# Minibinder variants against a DUF6922 domain-containing protein

The target was a bacterial DUF6922 domain-containing protein.

Target sequence: MKTRTKNLNLPLFFKPLFWSHDFSSLDPQRHKKTIIVNSINYGEWKHWIWIVKFYGGKEVKKMIEEIPKTEFRAPALKLISLLLGIEKLKYASRSDYLKSQTNI

Starting binder sequence: DPLYPEAYVLKEIAAERAAMEEFVEIVKEGDPELVERAWEVGNKLQKIGLKGKFNKKDVDEFKRLLAEFKKLIEEIKAKIAQ

Modelled complex:
């Protein structure tokens, strides 16, 4: 996407996620980690879609892998990880899935 | 009640991802009322997915909402094509 001279700030619907910050000073490029972490932990679908569209799915996955897992709420991390990469993690084989369902 | 791990809905999560990708492409041109309903269904899907563990009611509701989401996407696309 071409850099613009207009406002590149977060859309206003993000403001509730950052009530403890100076929202007007949040820069999507400089504050990528904070924005991704708060969006994953506390965001609705629109926040999740926005960060994936703005940063790209590969970059969000990279950030998730680099950020200590303790910064995320575990259910949110698990769900967005599945949404971002489910086709690469889902089946090594049908037998692997079935083995996970039996006590062997 | 038995609890199902995320593995039991992985196919549905993949379908959700695909539907979300379609929705993003049509959200700007879509009928505002249908788009709003699709956002609301998406939020409900997310809430169930965030539980981490699912009883049968959760799994059944997730599947129902996904079908509704996909139907809304098709309705939005059809109205754009008119």
């Amino acid at each position: 996407m071409k850099t613009r001279t207009k406002n590149l700030n977060l859309p206003l619907f993000f403001k509730p996620l950052f009530w403890s910050h100076d929202f007007s000073s949040l820069d999507p490029q400089r504050h990528k980690k904070t924005i991704i972490v708060n969006s994953i932990n506390y965001g609705e679908w629109k926040h999740w879609i926005w960060i994936v569209k703005f940063y790209g799915g590969k970059e969000v996955k990279k950030m998730i892998e680099e950020i200590p897992k303790t910064e995320f709420r575990a259910p949110a991390l698990k769900l967005i990880s599945l949404l971002l990469g489910i086709e690469k993690l889902k089946y090594a084989s049908r037998s692997d899935y079935l083995k996970s369902q039996t006590n062997i | 009640d038995p609890l199902y791990p995320e593995a039991y809905v992985l196919k549905e999560i993949a379908a959700e991802r695909a539907a979300m990708e379609e929705f993003v492409e049509i959200v700007k041109e879509g009928d505002p009322e249908l788009v709003e309903r699709a956002w609301e269904v998406g939020n409900k899907l997310q809430k169930i997915g965030l539980k981490g563990k699912f009883n049968k009611k959760d799994v059944d509701e997730f599947k129902r909402l996904l079908a509704e989401f996909k139907k809304l996407i098709e309705e939005i696309k059809a109205k754009i094509a008119q």

All structures and binding outcomes described here were predicted by computation rather than measured.

## The Trp45 patch and its surroundings

Round 1 made the swap G42F in the binder's second helix, and the modelled interface deteriorated sharply. Gly42 had only grazed target Trp45, and with phenylalanine there the binder could not be placed reliably. Glycine's lack of a side chain may have left room for the target's indole ring.

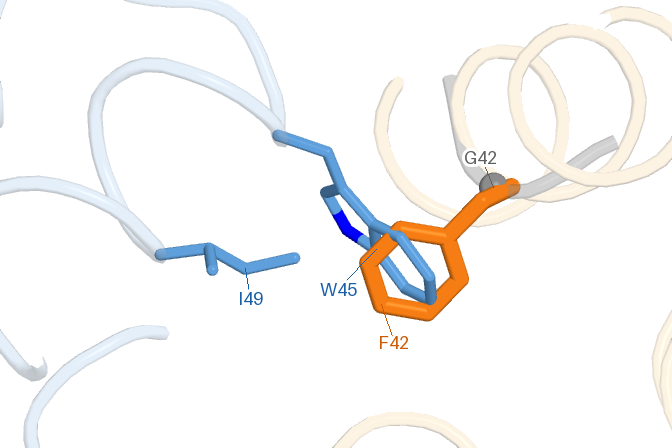
G42F laid onto the parent's pose, with the old residue gray, the new one orange and target Trp45 and Ile49 blue. Only one of the repeated predictions is pictured each time, with dashes for its possible hydrogen bonds; the text counts only contacts that most of the models share.

Round 2 tried G42Y, which was also expected to reduce affinity greatly. No dependable binding arrangement emerged, suggesting that a hydroxyl did nothing to relieve an aromatic ring's crowding of target Trp45.

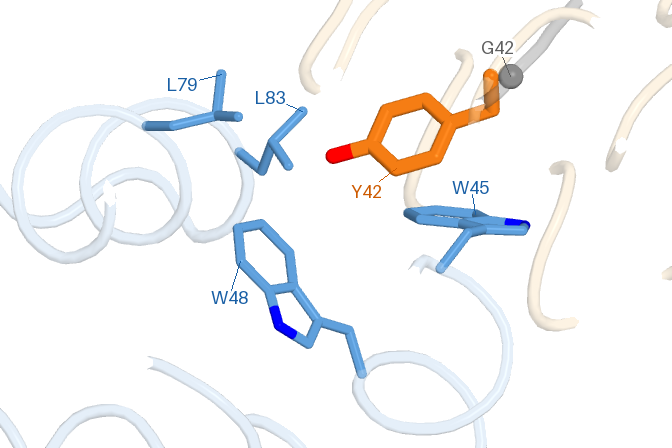
G42Y with target Trp45, Trp48, Leu79 and Leu83.

Round 3 combined Y8H, L10Q and E16Y in the first helix, and the modelled interface deteriorated severely. Binder Tyr8 had made no consistent contact, whereas Leu10 had rested on target Leu82, and Glu16 on target Trp45 and Leu83. Making position 10 polar or position 16 bulky could have disrupted this hydrophobic packing, but the complex was too uncertain to tell. The starting design remained the parent sequence.

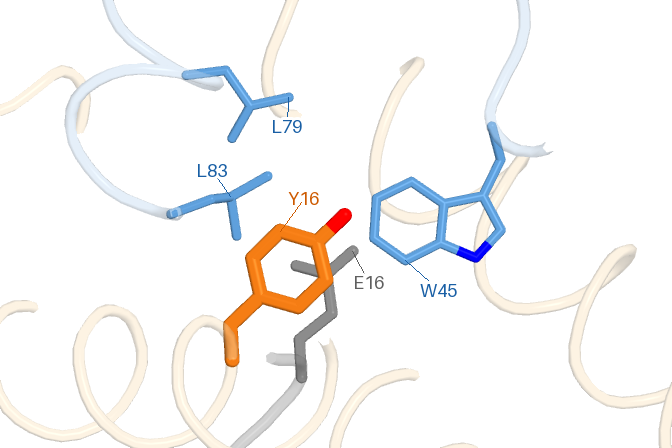
E16Y with target Trp45, Leu79 and Leu83.

With E6Y and E16L in round 4, the modelled interface improved. Binder Glu6 had formed a salt bridge with target Lys78; tyrosine gave that up but lay against both Lys78 and Leu82. Binder Leu16 kept the contacts with target Trp45 and Leu83, plausibly suiting those nonpolar neighbours better than a carboxylate did. Elsewhere, binder Phe69 lost touch with target Trp45. Either swap could have supplied the gain, and both entered the parent sequence.

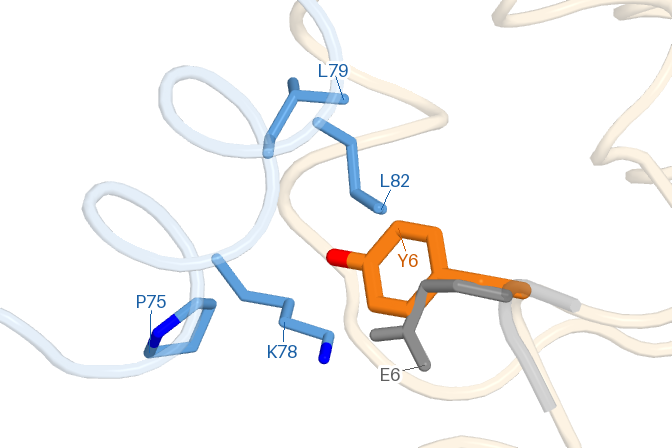
E6Y with target Pro75, Lys78, Leu79 and Leu82.

Round 5 brought F23I and K28R in the first helix and Q46R in the second, a set expected to enhance affinity. Binder Ile23 touched target Ile49, as phenylalanine had. Binder Lys28 had held its positive charge near target Lys53, while arginine, though also positive, only brushed that residue.

Binder Arg46 kept glutamine's packing against target Glu44 and Trp45 and its hydrogen bond to the Gly43 backbone, lost the bond to the Trp45 backbone, and reached target Trp48. The binder also shifted: its Ala7 and Leu10 met target Tyr91, its Ile13 traded target Leu82 for Leu89, and its Leu50 left target Trp48. No single swap could be credited, and all three were carried forward.

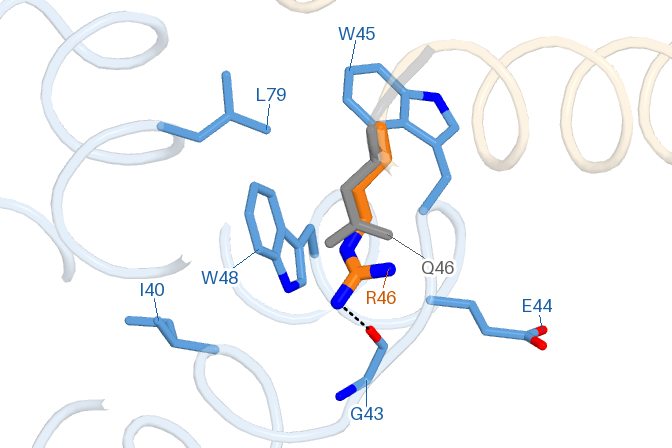
Q46R, with the old binder laid onto the new pose, beside target Gly43, Glu44, Trp45 and Trp48.

The modelled interface deteriorated heavily under G42V in round 6. Glycine's light touch on target Trp45 again gave way to a complex with no trustworthy arrangement. Valine is much smaller than the aromatics, so the available space was probably very tight.

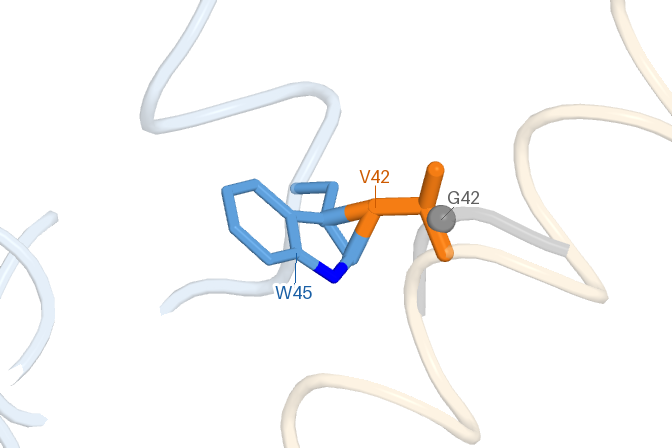
G42V beside target Trp45.

## The edges of the interface

In round 7, R28Y left the modelled interface essentially unchanged. Tyrosine lay more fully against target Lys53 than arginine had and removed a positive charge, yet neither effect brought a discernible benefit. The parent sequence kept Arg28.

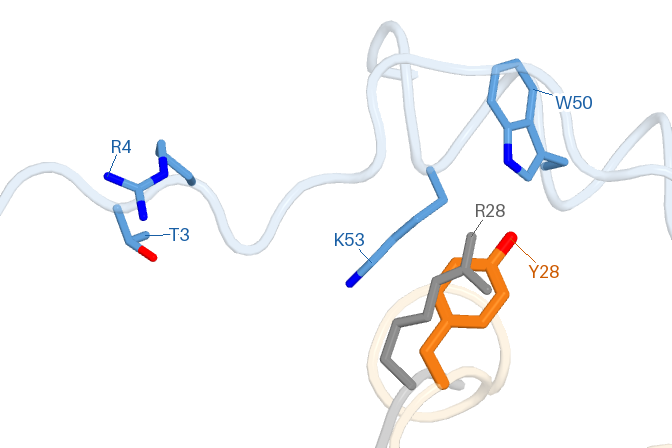
R28Y with target Thr3, Arg4, Trp50 and Lys53.

Round 8 made the reversion Y6E, which was expected to reduce affinity substantially. The salt bridge to target Lys78 returned, but position 6 lost target Leu82. Binder Ala7 and Leu10 also left target Tyr91, and binder Ile13 moved from target Leu89 back to Leu82. New contacts from binder Arg17 to target Leu84 and binder Arg46 to target Leu79 did not compensate. In this sequence, aromatic packing appeared to be worth more than the charge pair, and Tyr6 stayed.

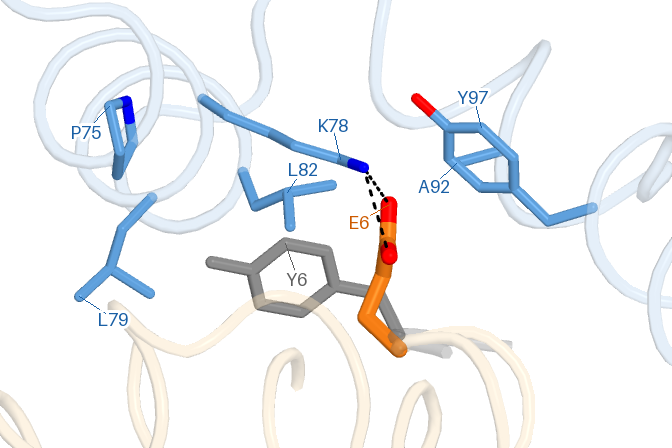
Y6E with target Pro75, Lys78, Leu79 and Leu82.

Round 9 placed L3E in the binder's opening loop, and the modelled interface deteriorated. Neither leucine nor glutamate engaged the target consistently, so the contacts did not explain the result. Leu3 was retained.

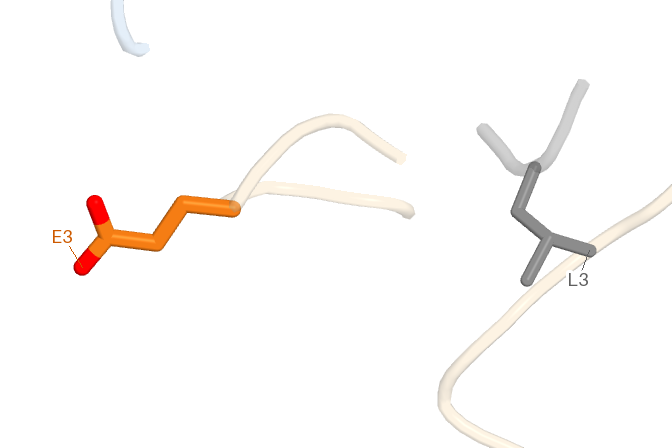
L3E, with the old binder laid onto the new pose and no target residue near enough to draw.

With L50W in the second helix, round 10 saw the modelled interface deteriorate steeply. Leucine had sat against target Ala76 and Leu79; tryptophan kept Ala76 but exchanged Leu79 for Arg73 and Pro75. The binder moved, its Ala7 losing target Tyr91 and its Leu10 losing target Leu89 and Tyr91. The larger ring may have levered the first helix away, and the swap was dropped.

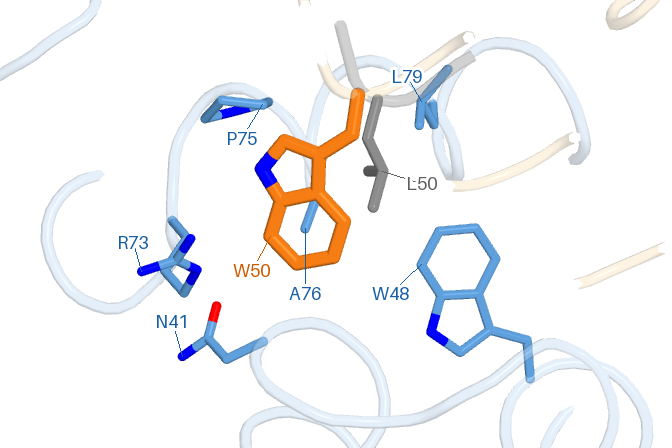
L50W with target Trp48, Arg73, Pro75, Ala76 and Leu79.

## The centre, around target Leu83 and Trp45

Round 11 introduced R17Y in the first helix and was expected to reduce affinity greatly. Arg17 had lain against target Leu83, and in the starting design had also hydrogen-bonded to its backbone. The tyrosine variant had no reliable placement. A flexible, positive side chain may suit the exposed carbonyls at the end of this target helix better than a rigid ring does.

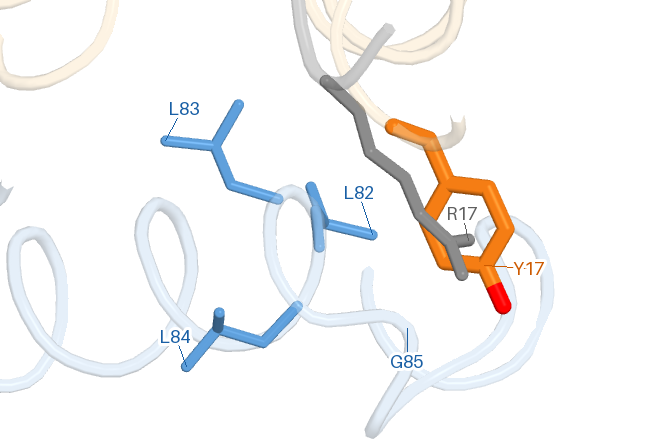
R17Y with target Leu82, Leu83, Leu84 and Gly85.

Y8W, L16W and R28L came together in round 12, and the modelled interface deteriorated sharply. Binder position 8 still had no regular partner, and binder Leu28 settled against target Lys53. Binder Trp16 added target Leu79 to the existing Trp45 and Leu83 contacts. Crowding at position 16 would fit both this result and the earlier set containing E16Y, although neither aromatic was tested alone. None of these swaps was kept.

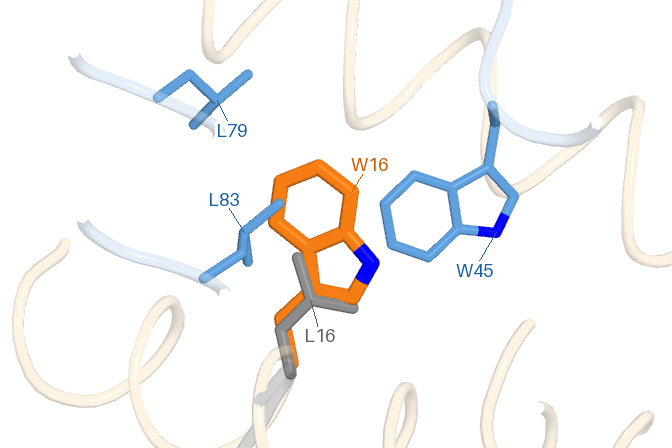
L16W with target Trp45, Leu79 and Leu83.

N43H, in round 13, was expected to reduce affinity by a wide margin. From the second helix, Asn43 had touched target Glu44 and hydrogen-bonded to the backbone of target Trp45; histidine preserved only the Glu44 contact. The binder slid, bringing its Ile13 onto target Leu82 while its Ala7 lost target Tyr91 and its Leu10 lost target Leu89 and Tyr91. The amide's hydrogen bond probably helped hold the binder in register.

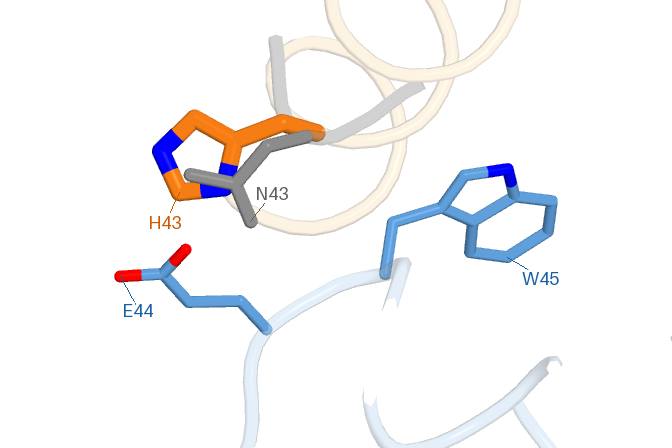
N43H with target Glu44 and Trp45.

Round 14 paired Y4V with G42W, and the modelled interface deteriorated drastically. Binder Tyr4, in the opening loop, had lacked a lasting contact, while Gly42 had skimmed target Trp45. No credible complex was obtained, as with every other replacement of Gly42, though a contribution from Y4V could not be excluded. The parent sequence was still that of round 5.

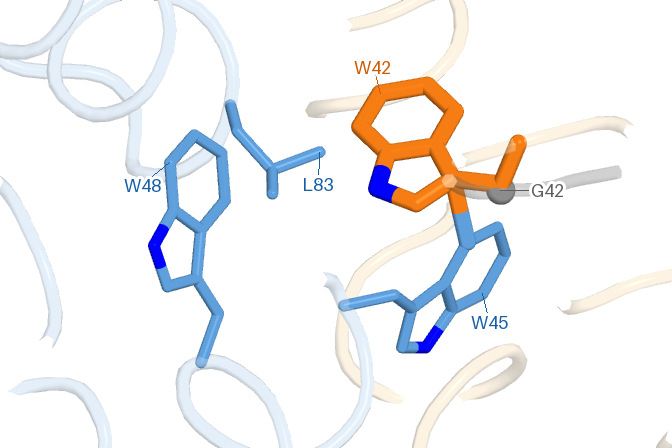
G42W with target Trp45, Trp48 and Leu83.

Round 15 made W39N in the second helix, and the modelled interface improved. Tryptophan had spanned target Trp45, Lys46 and Ile49, whereas asparagine touched only Lys46. Meanwhile, binder Met20 gained target Trp48, and binder Val27 gained target Ile49 and Lys53. Removing the bulky ring may have let the first helix settle closer. Asn39 joined the parent sequence.

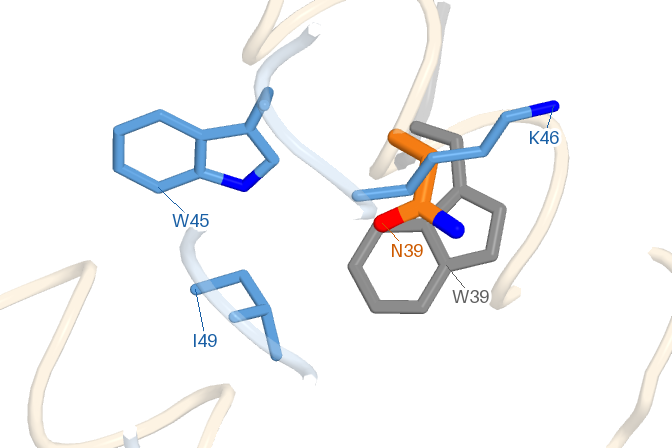
W39N with target Trp45, Lys46 and Ile49.

## The first helix, near target Leu89 and Tyr91

Round 16 combined Y6E and A7E, and predicted affinity held about level. Binder Tyr6 had covered target Lys78 and Leu82, and binder Ala7 had met target Tyr91. Neither glutamate found a stable partner, though binder Ile13 regained target Leu82. The contacts did not explain why Y6E was tolerated here after its cost in round 8; either Asn39 or Glu7 could have made the difference. The pair was not adopted.

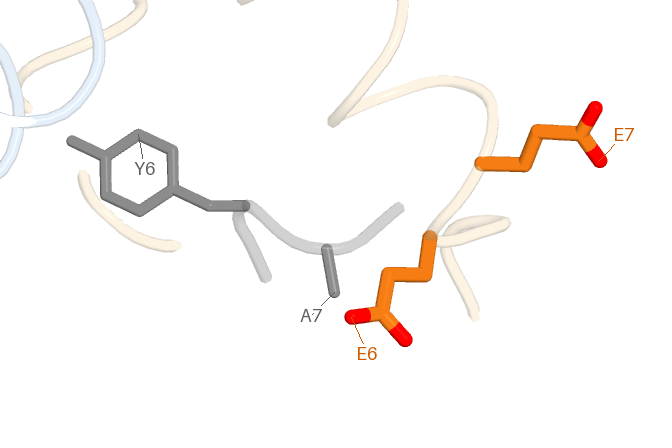
Y6E and A7E, with the old binder laid onto the new pose and no target residue near enough to draw.

After A14L in round 17, the modelled interface was much as before. Neither alanine nor leucine made persistent contact with the target, so the added hydrophobic bulk apparently went unused. Ala14 remained.

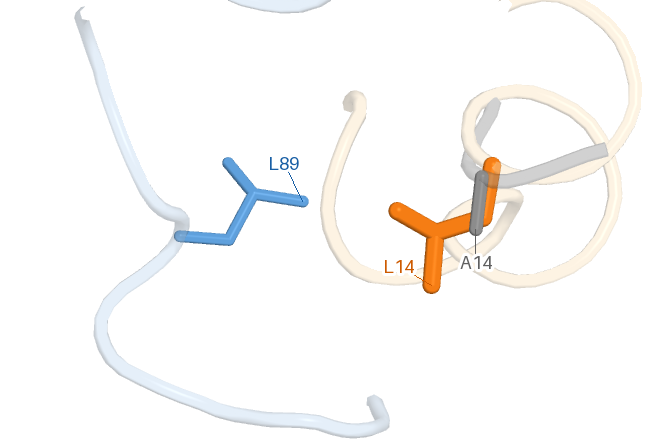
A14L near target Leu89.

## The interface as a whole

The best design was the parent sequence from round 15, carrying E6Y, E16L, F23I, K28R, W39N and Q46R. Its interface was modelled with confidence and had improved greatly over the start.

Final binder sequence: DPLYPYAYVLKEIAALRAAMEEIVEIVREGDPELVERANEVGNKLRKIGLKGKFNKKDVDEFKRLLAEFKKLIEEIKAKIAQ

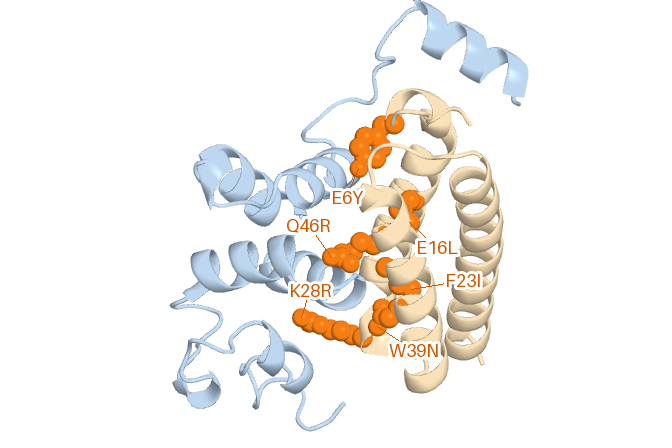
The whole final complex, with the target pale blue, the binder pale orange and side chains that differ from the start as orange spheres.

The predictions favored medium-sized nonpolar side chains over the target's hydrophobic face. Binder Leu16 and Met20 covered target Trp45 and Leu83, binder Ile23, Val24 and Val27 gathered around target Ile49, and binder Leu50 met target Pro75, Ala76 and Leu79. They also favored hydrogen bonds to the target backbone, from binder Asn43 to Trp45, Arg46 to Gly43 and Arg17 to Leu82, although Arg46 was never tested alone.

Space beside target Trp45 seemed as important as contact, with glycine preferred at binder position 42 and asparagine over tryptophan at 39. Tyrosine at binder position 6 helped in some contexts, while 14 and 28 each tolerated a single swap. The predictions argued against every side chain tried at 42, glutamate at 3, tyrosine at 17, histidine at 43, tryptophan at 50 and, less certainly, large aromatics at 16.